# Side-chain substitutions in a minibinder against PAI 2

The target was protease synthase and sporulation protein PAI 2 from Alcaligenaceae.

Target sequence: MYIPEAFKEVRTEEIERIIREFPLACLVANTSEGLIAAHLPLILKGDEYLIGHIAKDNNMSSLIERDQEVMCIFRGDDAYVSAKDYPQKDAKNKKVPTWNYQAIHVYGTIRFYNDKRSRLAATGFLTKQIERDVHGEEAWRMADAPLDYIMEQIEEITAFDVTITKVLAKSKIGQNDTKDEFITVIENLEKREEDGMAQTMRKWLGDVGQEK

Starting binder sequence: MNFTFVALLFASRRFSSVEEYEAAFKEEVRDVFGDSEEYAELLERPYRENPEEFRRFVEERLR

A model of the two together, with the target as the first chain:
Amino acid sequence: MYIPEAFKEVRTEEIERIIREFPLACLVANTSEGLIAAHLPLILKGDEYLIGHIAKDNNMSSLIERDQEVMCIFRGDDAYVSAKDYPQKDAKNKKVPTWNYQAIHVYGTIRFYNDKRSRLAATGFLTKQIERDVHGEEAWRMADAPLDYIMEQIEEITAFDVTITKVLAKSKIGQNDTKDEFITVIENLEKREEDGMAQTMRKWLGDVGQEK
Amino acid sequence: MNFTFVALLFASRRFSSVEEYEAAFKEEVRDVFGDSEEYAELLERPYRENPEEFRRFVEERLR
């Protein structure tokens, strides 16, 4: 991924937020049958692991070799920025349209697990995190269902982890624009109901602006 | 025993002893799956059946 210095995302909290709030990743691998991609939720565990699972019939586990390198792509907020979203002062407009976006590439080595406990762990951690994000203290948990039903369901999956080796993170959100330009874009994105990207830009301004 | 499940618990924090790890592991099982003796038995059994191997794995990852 091309990351100009101005767009390098170095805020650990923001990287973790993107992975947590946008857990449906694109996992990419180079195989004997060429490039493959899988779209699946991944849970970050500490700073060392991504945890996931696939259907048992998914041939990804046969195409990807043990300990092979994979790349997991997470995408955060994005929005189109019109040239009209910038200040329209007396000078001719010298801004062109662009896309604001955030993307994270997590590289690592993958391992697959077919034992019962690994399949429970992979699904349990995923379920806990996502159900709590949606329902808080009233989140569904696997013990709310009959054990024998859950055990039957996990027979249809293979668990995996990715041991993280490298993280590339990019936030292209106008960080190199003037403060007036940056704030004007935020306000116009809010008017167009691009609230996700507007909030992302306001968070960056608050995090960096405290030191200016 | 599948050490990947054990390693997942260490990925989010460090522990000062095997005993601290064991307590945190038991709490995590309850937190993740809910209060259930069947899940506790299924997920705690590997370290009860292989205590020396489990202890060694945890000790390699202490703070």

All structures and binding effects described here were predicted by computer, not measured at the bench.

## 1. R14M

The binder's R14, a loop residue with no lasting target contact, became methionine. Predicted affinity was essentially unchanged, so the starting sequence remained the working design. M14 found no steady partner either, although binder F5 gained packing against target I51 and A122.

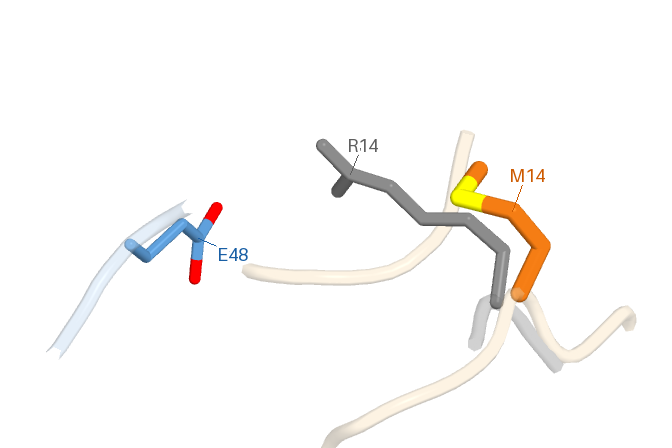
R14M near target E48, with the old side chain gray, the new one orange and the target blue. Each close-up shows one of several predicted models, with close polar atoms joined by dashes; the text goes by what most predictions agree on, which may be fewer bonds.

## 2. E28M+Y39I

In the binder's second helix, E28 formed a salt bridge with target K45 and touched F125; in the third, Y39 lay against target M142, A143 and L147. The mutant came out behind in the prediction and was dropped. It could not be placed reliably on the target. Losing either the charge pair or the aromatic ring might have been responsible.

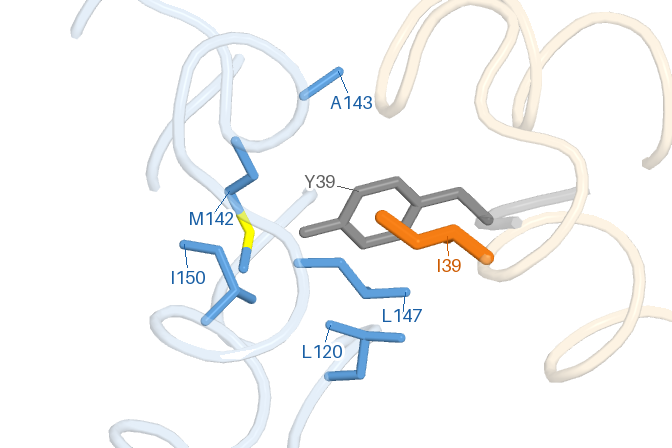
Y39I among target L120, M142, A143, L147 and I150.

## 3. F33Q+L43D

Binder F33, in helix 2, contacted target L120, G124 and M142 and shared a backbone hydrogen bond with A143. Binder L43, in helix 3, rested on target R117 and L120. Predicted affinity was far lower, and no dependable binding arrangement emerged. Polar replacements probably suited this greasy patch poorly, since burying them costs their favorable interactions with water.

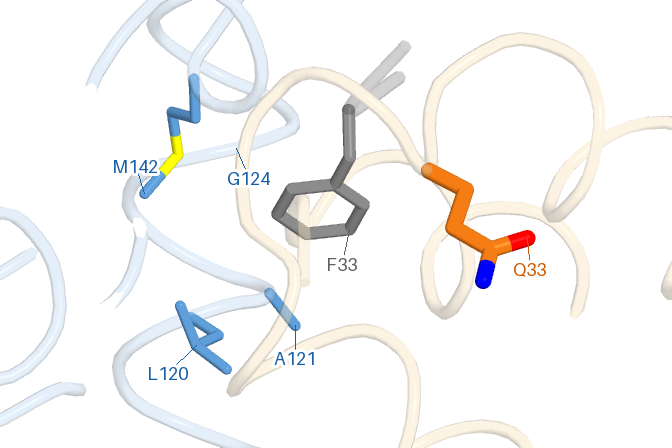
F33Q, overlaid on the working design's pose, with target L120, A121, G124 and M142.

## 4. T4N+P46E

T4, in binder helix 1, touched and hydrogen-bonded to target Y113, while P46, in helix 3, leaned on target R117. The predicted effect was neutral, and neither substitution was kept. N4 only grazed target R111; E46 still met R117 but sat near the similarly charged target D115. Neither original side chain appeared essential.

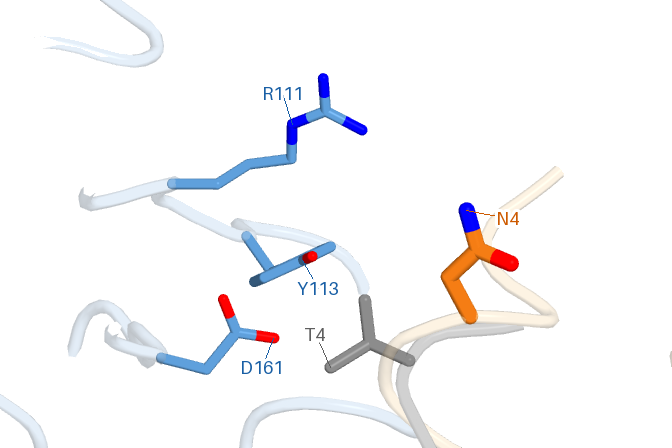
T4N beside target R111, Y113 and D161.

## 5. S12G+L42F

The binder's loop residue S12 brushed target K45 and G46. Its L42, in helix 3, contacted target L120 and L147 and made a backbone hydrogen bond to R117. Predicted affinity was much higher, and both substitutions entered the working design.

F42 retained those contacts and added packing against target K116, R117 and M151, whereas G12 remained peripheral. Binder E38 and Y39 gained hydrogen bonds to the target backbone at L147 and A145, respectively. The phenyl ring plausibly fitted this hydrophobic surface more fully, though its contribution was not separated from glycine's.

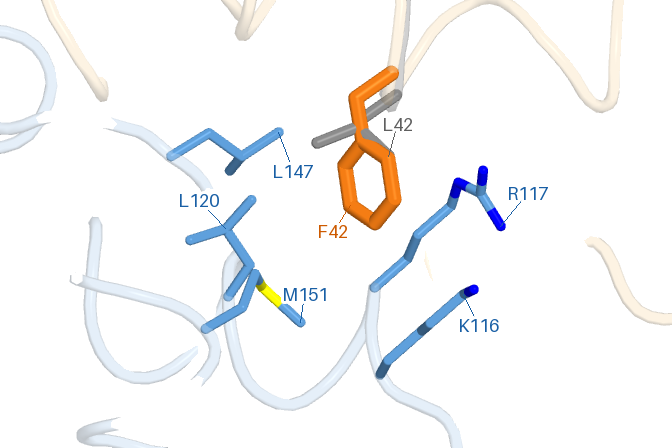
L42F with target K116, R117, L120, L147 and M151.

## 6. L43A

Binder L43, lying against target R117 and L120, was trimmed to alanine. The predicted effect was strongly negative, so leucine stayed. The mutant had no trustworthy placement, suggesting that a methyl group was too small to cover L120 and the hydrocarbon stretch of R117.

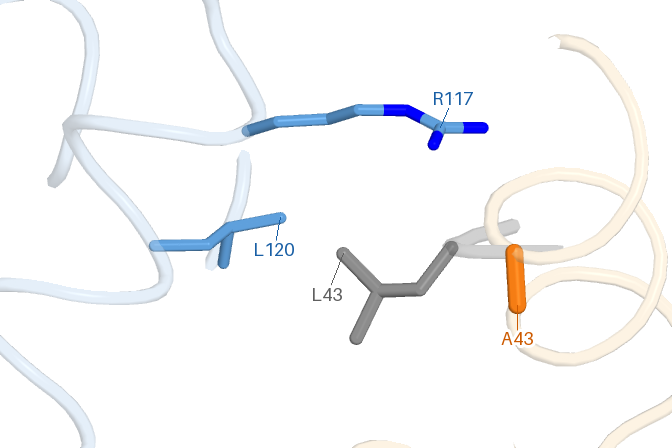
L43A next to target R117 and L120.

## 7. L9F

In binder helix 1, L9 touched target F125 and formed a backbone hydrogen bond to K45. Phenylalanine came out ahead in the prediction and joined the working design. F9 preserved both interactions and also reached target A121, while binder L8 traded target I51 for Y113. The larger ring likely covered more of the nonpolar surface beside F125.

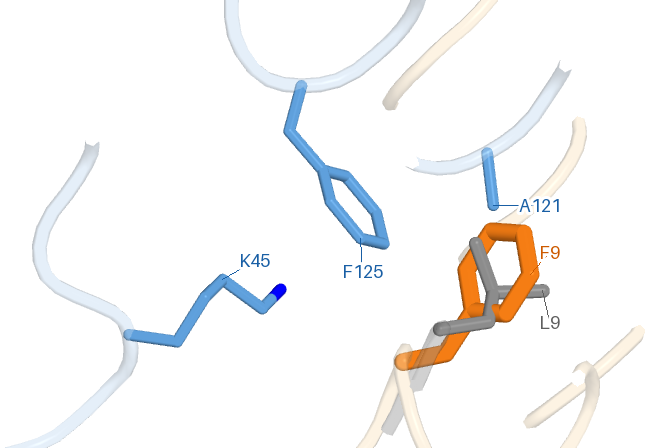
L9F alongside target K45, A121 and F125.

## 8. E38P

E38, in binder helix 3, rested against target L147 and hydrogen-bonded to its backbone, close to the negatively charged D148. Proline was expected to hurt considerably and was not adopted. P38 still touched L147, but the hydrogen bond vanished, as did binder F42's contact with target K116. These losses, perhaps with backbone strain from proline, apparently outweighed any relief of charge repulsion.

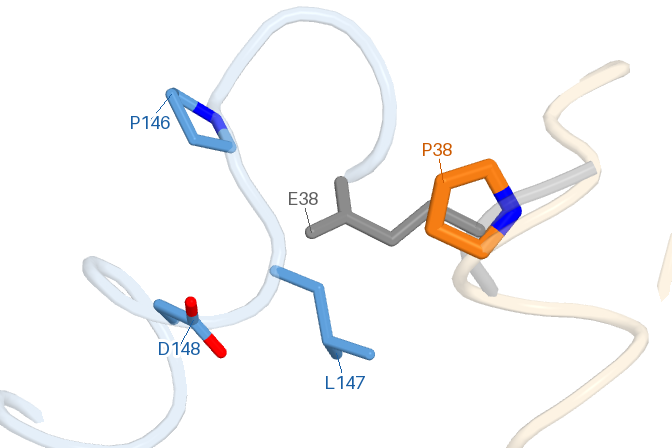
E38P near target P146, L147 and D148.

## 9. A11D+F42E

Binder A11 lay in a loop against target K45 and Y49, and binder F42 spanned target K116, R117, L120, L147 and M151. With both made acidic, the mutant fell far behind in the prediction. The binder shifted, D11 had no stable contact, and E42 kept only the backbone hydrogen bond to R117. Helix 1 also lost packing against target Y113 and R117. Carboxylates probably could not replace the nonpolar contacts, even near basic residues.

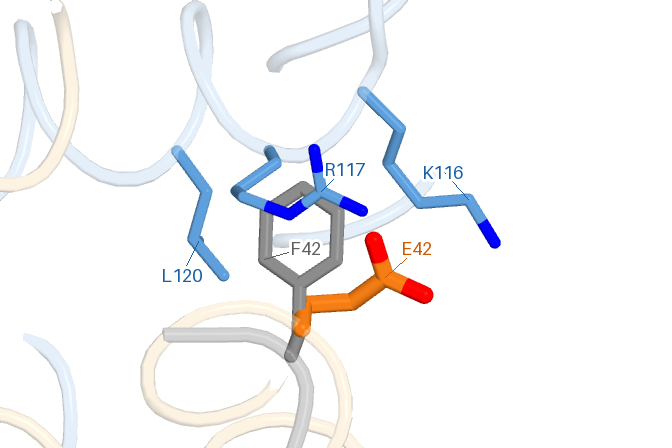
F42E with target K116, R117 and L120, the previous binder superimposed on the new pose.

## 10. V32D+L43W

V32, in binder helix 2, sat against target G124 and F125, with a backbone hydrogen bond to R141; binder L43 covered target R117 and L120. The pair gave much lower predicted affinity and was discarded. No convincing complex was obtained. A buried charge at position 32, excess bulk at 43, or both could have accounted for this.

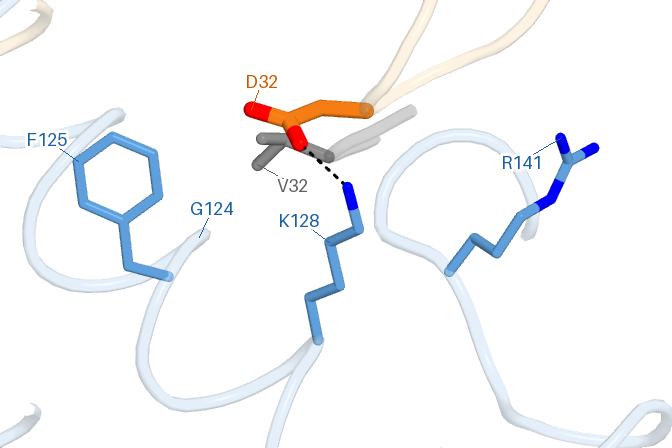
V32D beside target G124, F125, K128 and R141.

## 11. L43R

Arginine replaced binder L43 at its contact with target R117 and L120. This was expected to hurt badly, and the binder's position became uncertain. A positive charge beside R117 and the nonpolar L120 was probably a poor match for both.

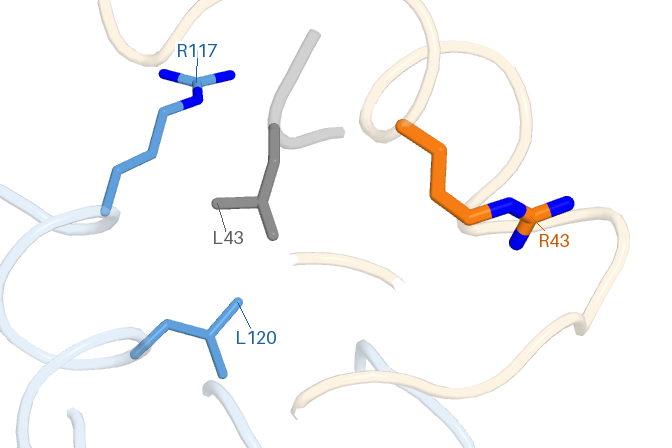
L43R, laid onto the working design's pose, with target R117, L120 and L147.

## 12. F33V

The ring of binder F33 covered target L120, G124 and M142, while its backbone bonded to A143. Valine had a large negative predicted effect and was rejected. V33 merely skimmed A143, and new contacts elsewhere, binder L8 with target I51 and binder Y39 with target P146, did not compensate. Hydrophobicity alone seemed insufficient: filling the space over a glycine, which lacks a side chain, likely required reach.

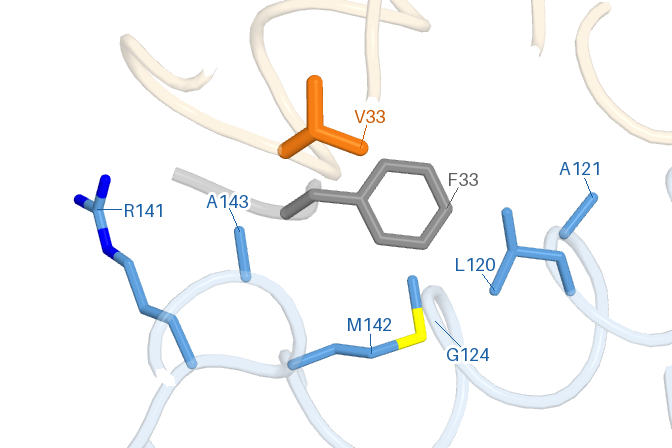
F33V among target L120, A121, G124, R141, M142 and A143.

## 13. L43K

Binder L43, still seated on target R117 and L120, became lysine. Predicted affinity dropped steeply, with no reliable bound structure to inspect. Lysine has a long hydrocarbon stem, but its charged tip presumably met the same difficulty as arginine's.

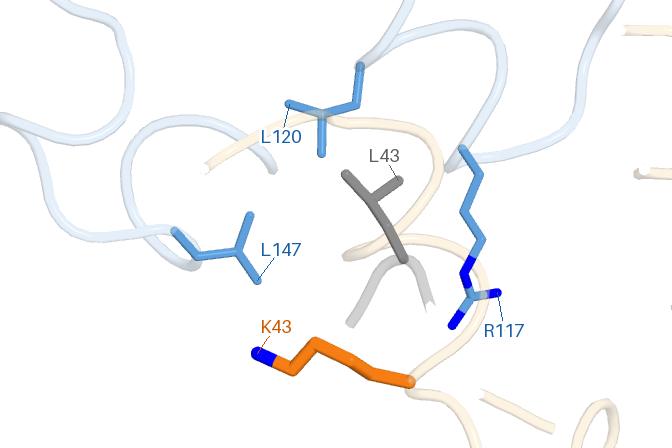
L43K, placed on the working design's pose, near target R117, L120 and L147.

## 14. L43F

Phenylalanine took the place of binder L43 against target R117 and L120. The two designs came out about level in the prediction, and leucine was retained. F43 touched the same residues, suggesting that this site needed a fairly large nonpolar group but gained nothing from aromaticity.

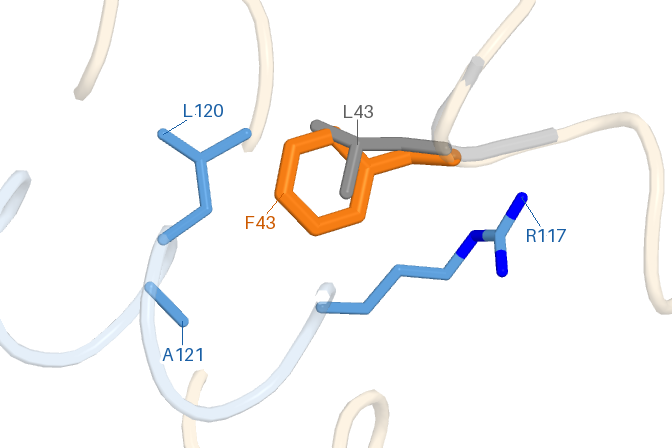
L43F with target R117, L120 and A121.

## 15. F42W

Binder F42, which contacted target K116, R117, L120, L147 and M151, was enlarged to tryptophan. The prediction put this mutant far behind. W42 kept most of the packing but lost K116 and the backbone hydrogen bond to R117. The binder also moved: its A11 left target K45 and Y49, and its F5 left R117. The bulkier ring may have fitted only by displacing the rest of the interface.

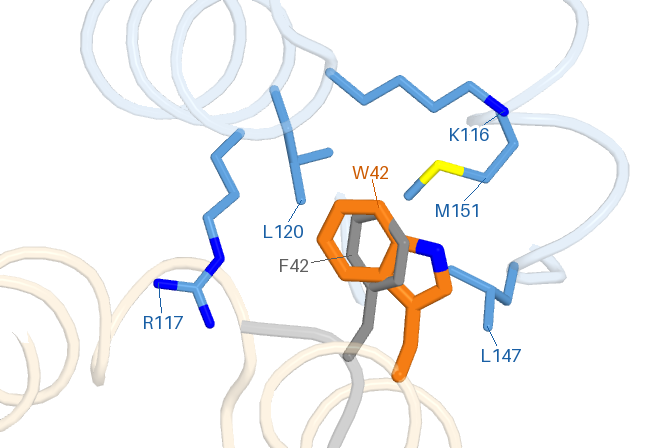
F42W amid target K116, R117, L120, L147 and M151.

## 16. G34W+Y39M

The binder's loop residue G34 lightly touched target R141 and A143. Binder Y39 nestled against target L120, M142, A143 and L147, hydrogen-bonding to the backbone of M142 and A145. Predicted affinity was far lower, and neither substitution was carried forward.

W34 reached target R132 and R141, and M39 contacted L120, M142, L147 and I150. However, tyrosine's hydrogen bonds disappeared, along with backbone bonds from binder D31 and V32 to target R141 and from binder F33 to A143. New packing apparently could not repay these losses, though either substitution might have dominated.

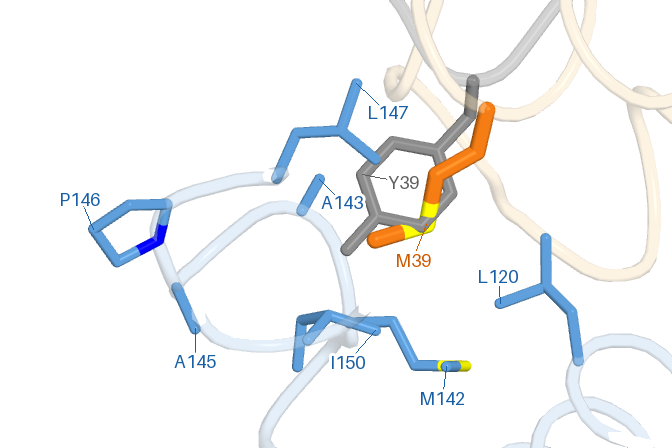
Y39M with nearby target residues including L120, M142, A145, L147 and I150.

## 17. F10L+Y47I

Neither F10 in binder helix 1 nor Y47 in helix 3 made persistent contact with the target. The predicted effect was positive, and the working design took on both substitutions. L10 and I47 also stayed off the interface, while binder F33 exchanged its backbone hydrogen bond with target A143 for packing. The contacts did not explain the gain.

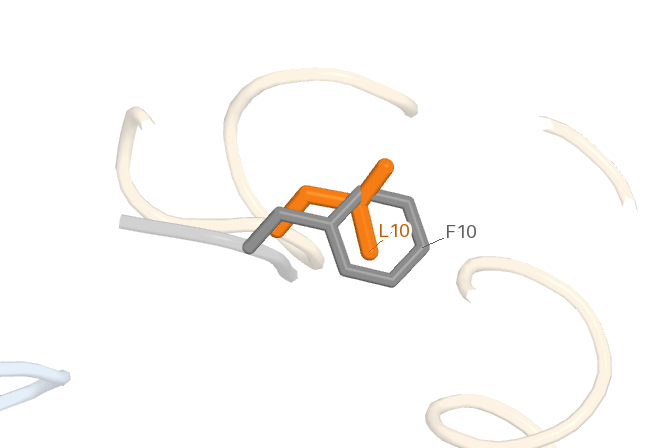
F10L, with no target residue close enough to be drawn.

## The final design and what the predictions favored

The best design overall carried L9F+F10L+S12G+L42F+Y47I, with a confidently modelled interface and much higher predicted affinity than the start.

Final sequence: MNFTFVALFLAGRRFSSVEEYEAAFKEEVRDVFGDSEEYAEFLERPIRENPEEFRRFVEERLR

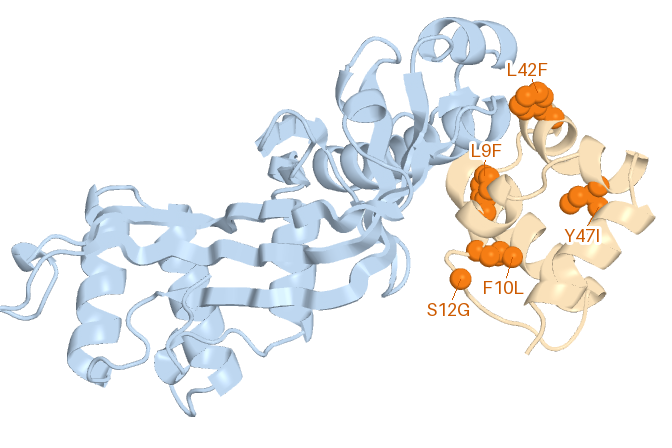
The final complex, with the target pale blue, the binder pale orange and side chains changed from the start as orange spheres.

The predictions favored nonpolar side chains sized to the target surface around L120, G124, F125, M142 and L147. On the binder, that meant phenylalanine at positions 9, 33 and 42, and leucine or phenylalanine at 43, supported by A11 and V32. They also favored keeping binder E38 and Y39, which hydrogen-bonded to the target backbone. Salt bridges from binder E28 and D31 to target K45 and K128 persisted, although their value was never isolated.

The predictions argued against shrinking binder positions 33 or 43, putting charge at 43, enlarging 42 to tryptophan, or placing proline at 38. Acidic residues at 11, 32 and 42 also looked unfavorable, though only in paired substitutions. Overall, the modelled target preferred close hydrophobic packing that left the neighboring hydrogen bonds largely intact.